# Designing a minibinder against ZapA

The surface our binder covers is mostly helical. It takes in a patch of tyrosines, a loop rich in nonpolar residues, and a long helix whose isoleucines and methionines are flanked by charged side chains. It belongs to the cell division protein ZapA from Betaproteobacteria.

Target sequence: MAGAVKQIDFKVMGREFRVACPENEERALLEAVAYVDQRMVEMRDKSKVIGLERIAIMTALAIANDYLHAKVPGGFDVAEIRRRIISMQTSIDAAMAEQEKLF

The binder has 94 residues and meets this surface with two helices joined by a loop.

Starting binder: MSEAERERRERARRLRKMLRKLKRLEEKPAREVDELRRILRRAIRGTRSPDRIIIRAAFAELLERLDYAYRGIIRRLRRARRRIERALRRLRRQ

Backbone model:
Amino acid sequence: MAGAVKQIDFKVMGREFRVACPENEERALLEAVAYVDQRMVEMRDKSKVIGLERIAIMTALAIANDYLHAKVPGGFDVAEIRRRIISMQTSIDAAMAEQEKLF
Amino acid sequence: MSEAERERRERARRLRKMLRKLKRLEEKPAREVDELRRILRRAIRGTRSPDRIIIRAAFAELLERLDYAYRGIIRRLRRARRRIERALRRLRRQ
């Protein structure tokens, strides 16, 4: 059963938006709105870029870059964990190839 | 003993050796996956920075990817073990 859908009003950089959103996703949506708004304000303040569209695009790229290179205190990053997952799969692939020779 | 009997015994020996190897291989990925789960869950819960939404999203995606990869590994190993076990049972009855 699909959850109840409601219209959510919010602002980003002073502009109003309305989106349809399942009720159980409203909190997550508003958290994302606040985060994007904060990042856009930061981008506007630190750069000479003029125009909301350019600020939005640069902000999206910054967010995507942070996602792709996420680190936590302690030095772990996405790339290292991906390498560990691949290494695990590769060692199993070798054993599977060896096992197939018995059949 | 006959040539056929010697070949049957040699095949059984090779199958048993592989079965032992596959059983050992199942243990190491389980330990590493448990360690990585603990690391990822700690990172997700412990992040306090303004960017915690992005950091949590990235590591949550990695946790899902890790679990998916692990399930695939275990499924492949157990399928191979069962195939070998069936083959050994057939050789024993000949």

All structures and binding effects here are computed, not measured, and may be mistaken. Each design is made from, and compared with, the working design, meaning the best one so far. Substitutions are always in the binder.

## 1. Position 87

Ala87 to Val leaves the ranking about the same, and alanine stays. Either side chain, late in the second helix, rests against the target's Phe103, so the extra methyl groups find no new partner.

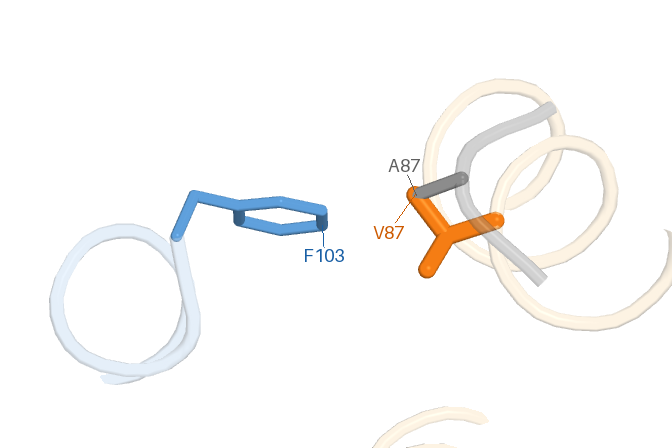
Ala87 to Val beside target Phe103, with the old side chain gray, the new one orange and target residues blue. The close-ups each come from a single predicted structure, whose polar contacts are dashed; the text follows the consensus of the predictions, so the two can differ.

## 2. Positions 32 and 43

Glu32 to Phe with Ala43 to Lys is expected to hurt, and both are dropped. In the first helix, Phe32 extends glutamate's contact with target Met88 to Arg84 and Ile85. Lys43, however, gives up alanine's contact with target Val72 and only grazes the neighboring loop. A long, charged side chain may suit that nonpolar spot poorly, though either substitution could be responsible.

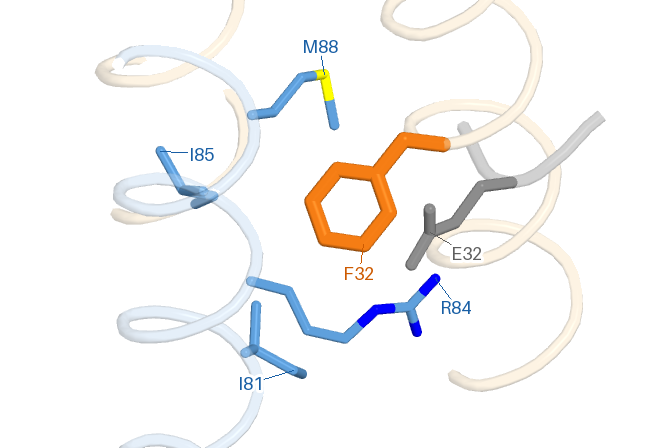
Glu32 to Phe near target Ile81, Arg84, Ile85 and Met88, with the old binder laid onto the new pose.

## 3. Position 15

Leu15 to Phe is predicted to be harmless but no better, so leucine remains. Both side chains reach from the first helix to the target's Leu102 and Phe103. Binder Arg11 loses its hydrogen bond to the backbone of target Leu102, at no evident net cost.

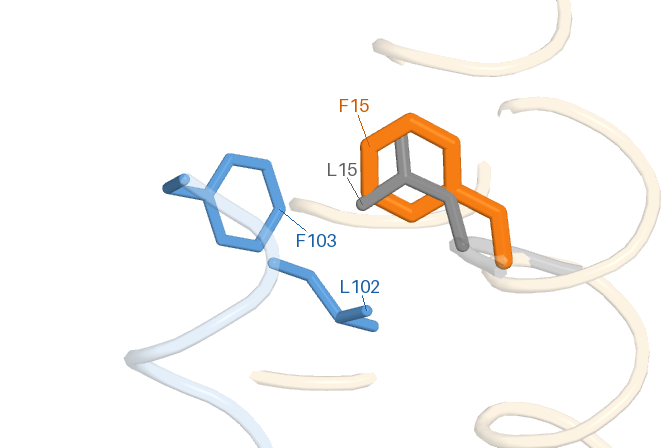
Leu15 to Phe with target Leu102 and Phe103.

## 4. Positions 36 and 47

Combining Leu36 to Phe and Thr47 to Ile ranks lower, and the working design stands. Leu36 lies against the target's Arg84, while Thr47, in the binder's loop, has no lasting contact. The new complex cannot be modelled reliably, so contacts offer no explanation.

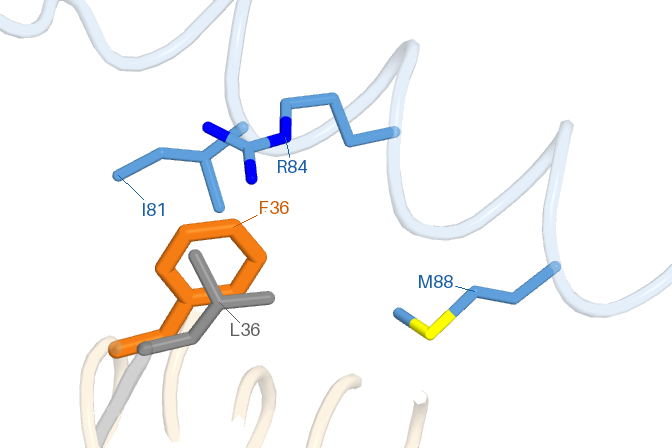
Leu36 to Phe near target Ile81, Arg84 and Met88.

## 5. Positions 36 and 62

With Leu36 to His and Leu62 to Asn, predicted affinity is lower, and neither is kept. His36 still meets target Arg84 and adds Phe76. In the second helix, Asn62 trades leucine's contacts with target Val78 and Ile81 for a hydrogen bond to Arg82. That bond may be poor compensation for leaving a nonpolar patch, but His36 could share the blame.

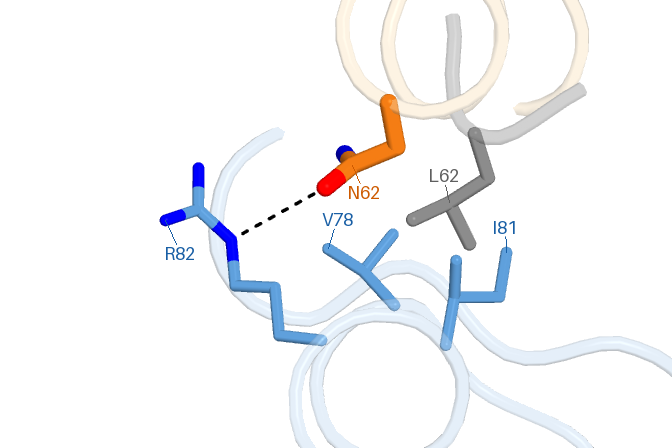
Leu62 to Asn with target Val78, Ile81 and Arg82.

## 6. Positions 11 and 54

Arg11 to Trp plus Ile54 to Trp makes little difference to the ranking and is set aside. Trp11 keeps the hydrogen bond to target Leu102 and also reaches Phe103. Early in the second helix, Ile54 nestles among the target's Tyr35, Ile63, Asp66 and Tyr67, whereas Trp54 touches only Ala32 and Tyr35. A gain at one end might offset a loss at the other.

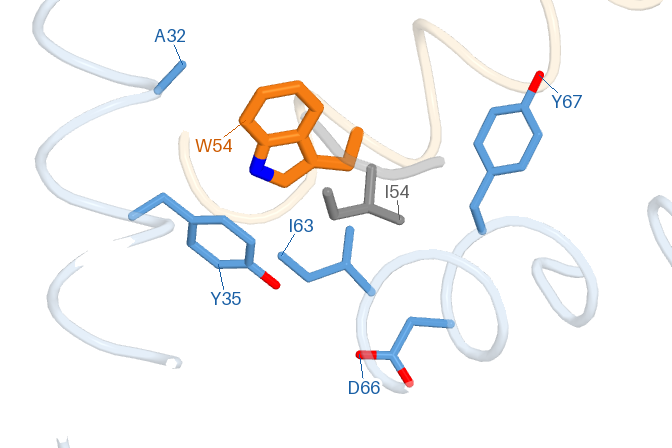
Ile54 to Trp among target Ala32, Tyr35, Ile63, Asp66 and Tyr67.

## 7. Position 69

Ala69 to Val is expected to have little effect, and alanine is retained. Midway along the second helix, valine keeps the contact with target Gln89 and adds Ile85. An extra nonpolar contact does not guarantee a better design.

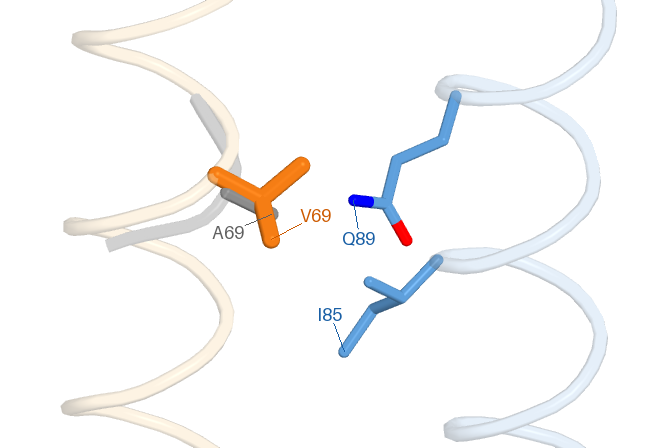
Ala69 to Val beside target Ile85 and Gln89.

## 8. Positions 29 and 84

Pro29 to Val together with Ile84 to Ser ranks higher and becomes the working design. Like proline, Val29 only skims target Met88, though it now brushes Ile92 too. Ser84 exchanges isoleucine's contact with target Phe103 for a hydrogen bond to Gln99, and binder Leu25 settles against target Ser91. The hydroxyl suits a glutamine partner, and removing proline may regularize the first helix; their contributions cannot be separated.

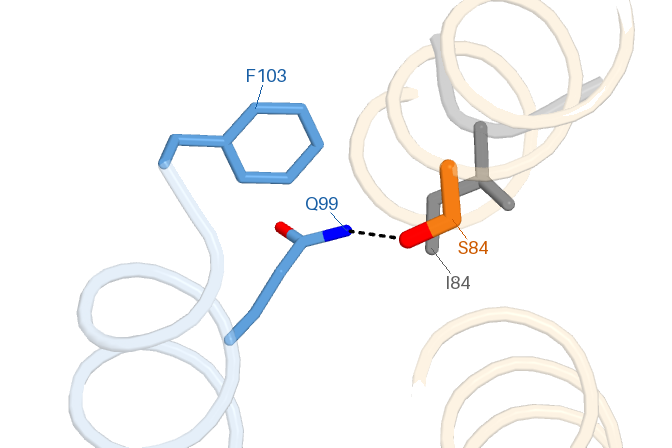
Ile84 to Ser with target Gln99 and Phe103.

## 9. Positions 14 and 61

Changing Arg14 to Ala and Glu61 to Thr leaves predicted affinity about level, so neither carries forward. Ala14 loses most of arginine's contact with target Leu102. In the second helix, Thr61 forms a hydrogen bond to target Tyr67, which glutamate only grazes. These effects may cancel, or both may be minor.

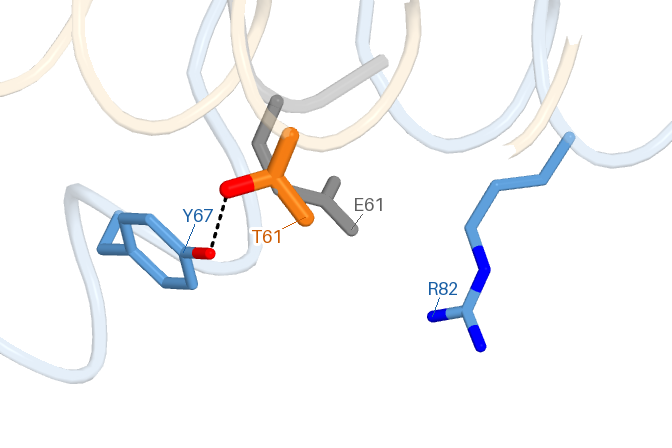
Glu61 to Thr near target Tyr67 and Arg82.

## 10. Positions 42 and 61

Arg42 to Phe with Glu61 to Lys ranks about the same and is not adopted. Neither side chain at position 42, late in the first helix, holds a lasting contact, and Lys61 just brushes target Tyr67. Both seem peripheral here, which could explain why even a charge reversal is tolerated.

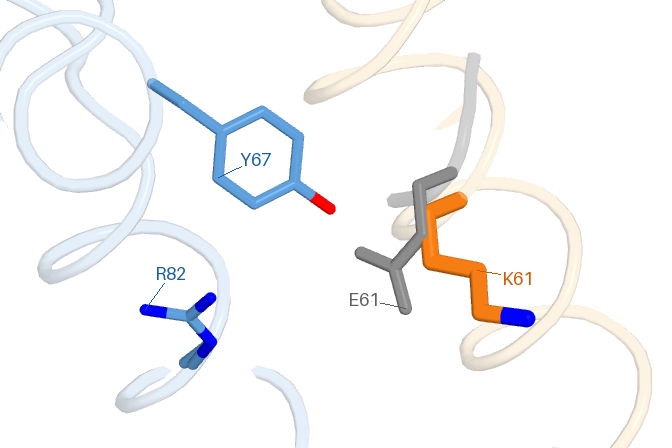
Glu61 to Lys near target Tyr67 and Arg82.

## 11. Positions 36 and 76

The pair Leu36 to Gln and Arg76 to Gln is predicted to be harmful and is discarded. Gln36 lies against target Ile81 and Arg84, putting an amide beside nonpolar surface. In the second helix, Gln76 still touches target Ile92 but, being neutral, loses arginine's salt bridge to Asp93. Either change could account for the decline.

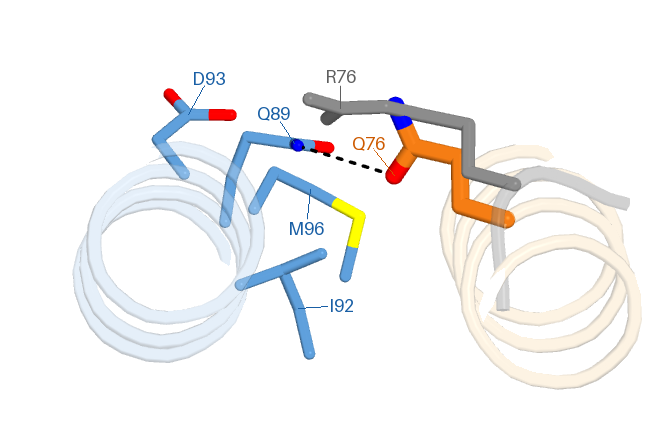
Arg76 to Gln with target Gln89, Ile92, Asp93 and Met96.

## 12. Positions 18 and 32

Predicted affinity falls with Met18 to Leu and Glu32 to Gln, so the working design holds. In the first helix, the shorter Leu18 keeps target Gln99 and Leu102 but no longer reaches Glu98. Gln32 stays against target Met88 while losing the salt bridge that glutamate makes to Arg84 in the working design. Lost reach, lost charge or both may matter.

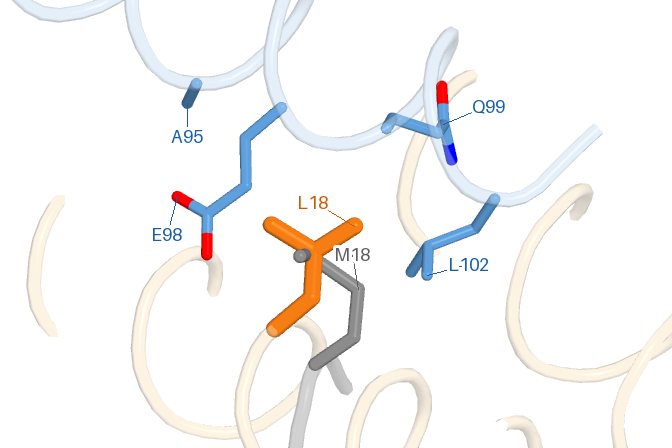
Met18 to Leu with target Ala95, Glu98, Gln99 and Leu102.

## 13. Positions 52 and 54

Arg52 to Asp with Ile54 to Val is expected to help, and both carry forward. In the binder's loop, Asp52 gives up arginine's salt bridge to target Glu31 and finds no steady partner. Val54 keeps isoleucine's contacts with target Tyr35, Ile63, Asp66 and Tyr67. Nearby, binder Ile55 gains target Ala70, and binder Asp51 no longer sits close to the like-charged target Asp66. The region may seat more comfortably, though neither substitution can be credited alone.

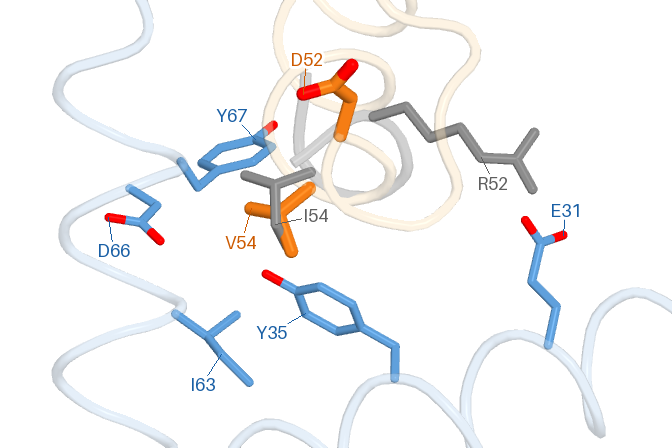
Ile54 to Val and Arg52 to Asp with target Glu31, Tyr35, Ile63, Asp66 and Tyr67.

## 14. Positions 25 and 59

A design with Leu25 to Thr and Phe59 to Leu ranks lower and is left behind. In the first helix, Thr25 loses leucine's contact with target Ser91 and scarcely reaches Ile92. In the second, Phe59 spans target Ala70, Lys71, Val72 and Val78, while Leu59 meets only Val72 and Phe76. Both replacements are smaller and probably cover the surface less well.

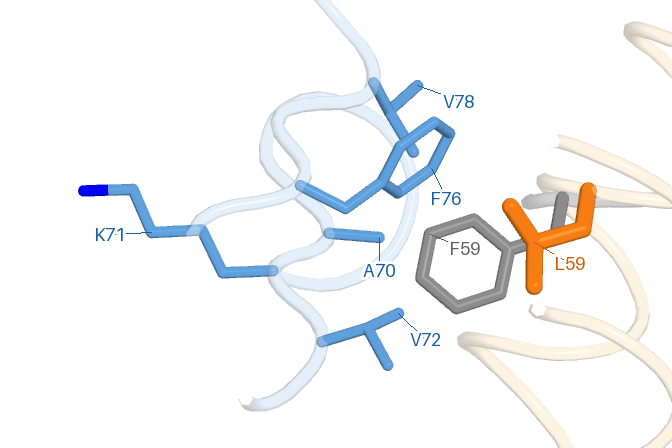
Phe59 to Leu with target Ala70, Lys71, Val72, Phe76 and Val78.

## 15. Positions 59 and 84

Phe59 to Gln plus Ser84 to Tyr ranks far lower, and both are rejected. The pair removes the ring that lies against the target's loop and the serine that bonds to target Gln99. No dependable arrangement emerges for the new complex, so the cause remains uncertain.

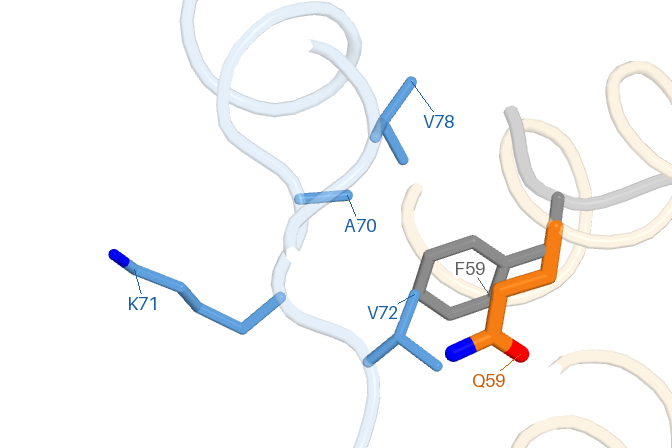
Phe59 to Gln near target Ala70, Lys71, Val72 and Val78.

## 16. Positions 40 and 59

Making Leu40 to His and Phe59 to His is predicted to be harmful, and the working design is unchanged. In the first helix, His40 nearly loses leucine's contact with target Ile81. His59 retains target Val72 and Val78 but not Ala70 or Lys71. Polar imidazole rings are plausibly poor substitutes on this largely hydrophobic surface.

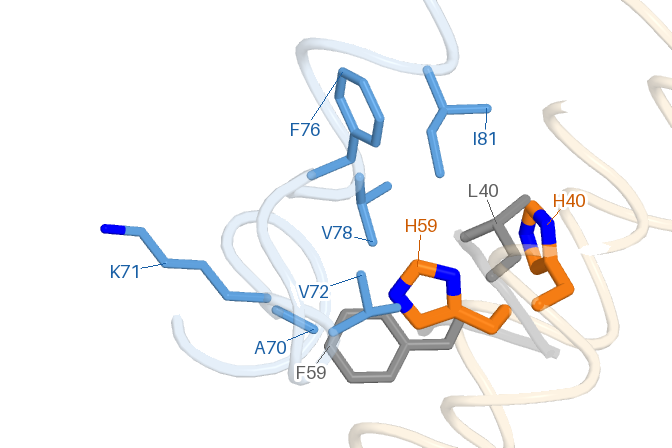
Phe59 to His and Leu40 to His with target Ala70, Lys71, Val72, Phe76, Val78 and Ile81.

## 17. Positions 39 and 40

With Ile39 to Phe and Leu40 to Tyr, predicted affinity is much lower, and neither is kept. Phe39 holds target Phe76 but loses Val72, while Tyr40 still meets Ile81. Elsewhere, binder Leu36, Val54 and Ile55 lose target Ile81, Ile63 and Ala70, respectively. Adjacent rings may be too bulky to let the helices sit closely.

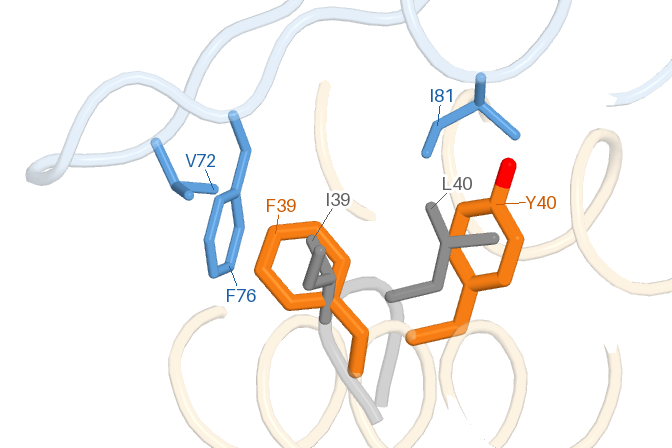
Ile39 to Phe and Leu40 to Tyr with target Val72, Phe76 and Ile81.

## 18. Position 62

Leu62 to Thr is predicted to be helpful and joins the working design. Unlike the earlier asparagine, threonine keeps leucine's contacts with target Val78 and Ile81, perhaps through its methyl group. Binder Arg42 gains target Pro73, while binder Glu32 and Glu35 lose salt bridges to target Arg84. The gain belongs to this substitution, but the contacts do not clearly explain it.

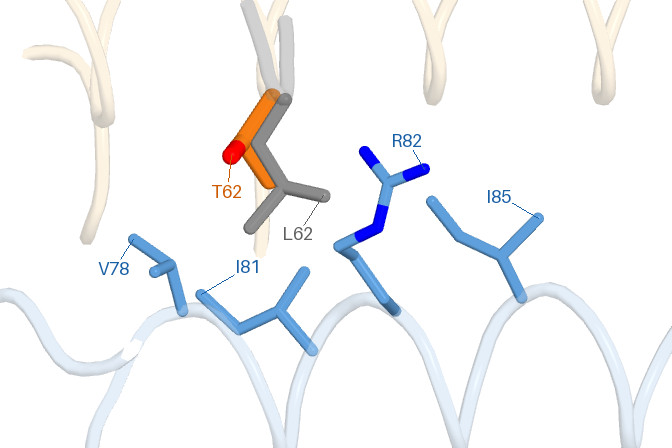
Leu62 to Thr with target Val78, Ile81, Arg82 and Ile85.

## 19. Positions 11 and 73

Arg11 to Tyr with Ile73 to Met produces no clear change in rank and is not taken up. Tyr11 preserves the hydrogen bond to target Leu102 and also rests against that residue. In the second helix, Met73 meets the target's Met88, Gln89 and Ile92 just as isoleucine does, suggesting that either nonpolar shape fits.

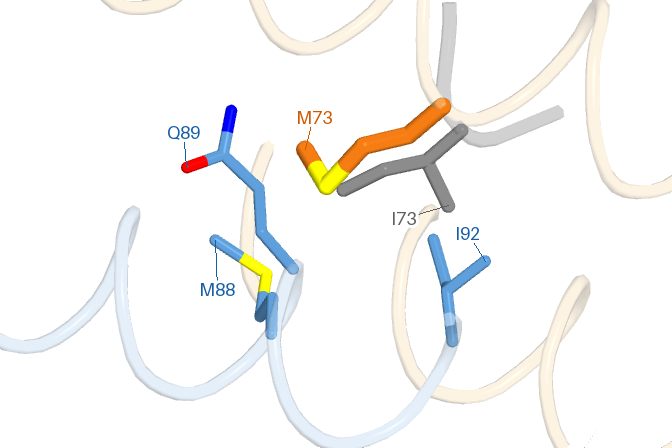
Ile73 to Met with target Met88, Gln89 and Ile92.

## The resulting binder

Design 18 is the overall best. It carries Pro29 to Val, Arg52 to Asp, Ile54 to Val, Leu62 to Thr and Ile84 to Ser, ranks far above the starting binder, and has a confidently predicted interface.

Final binder: MSEAERERRERARRLRKMLRKLKRLEEKVAREVDELRRILRRAIRGTRSPDDIVIRAAFAETLERLDYAYRGIIRRLRRARRRSERALRRLRRQ

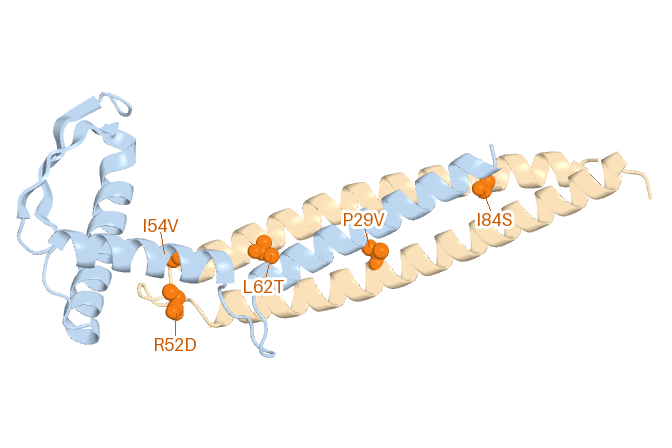
The whole final complex, with the target pale blue, the binder pale orange and side chains that differ from the start as orange spheres.

## What ZapA wants from a binder

Around the target's loop and its neighbors Val78 and Ile81, the predictions favor closely fitted nonpolar side chains: binder Leu36, Ile39, Leu40, Ala43 and Phe59. Every design altering one of these ranks lower, although each carries a second substitution. Compact, branched residues are favored nearby, with Thr62 against target Val78 and Ile81, and Val54, introduced alongside Asp52, between target Tyr35 and Tyr67.

Along the target's long helix, the favored design uses binder Leu25 and Ile73 to cover target Ile92, and Met18 to reach from target Glu98 to Leu102. Binder Arg76 supplies positive charge for target Asp93, and Ser84, introduced alongside Val29, offers a hydroxyl to target Gln99. The evidence for these also comes from paired substitutions.

The predictions argue against crowding binder positions 39 and 40 with rings, replacing Phe59 with smaller or more polar residues, or making Leu36 or Leu40 polar. Positions 11, 15, 61, 69 and 87 tolerate the substitutions tried, with no predicted gain.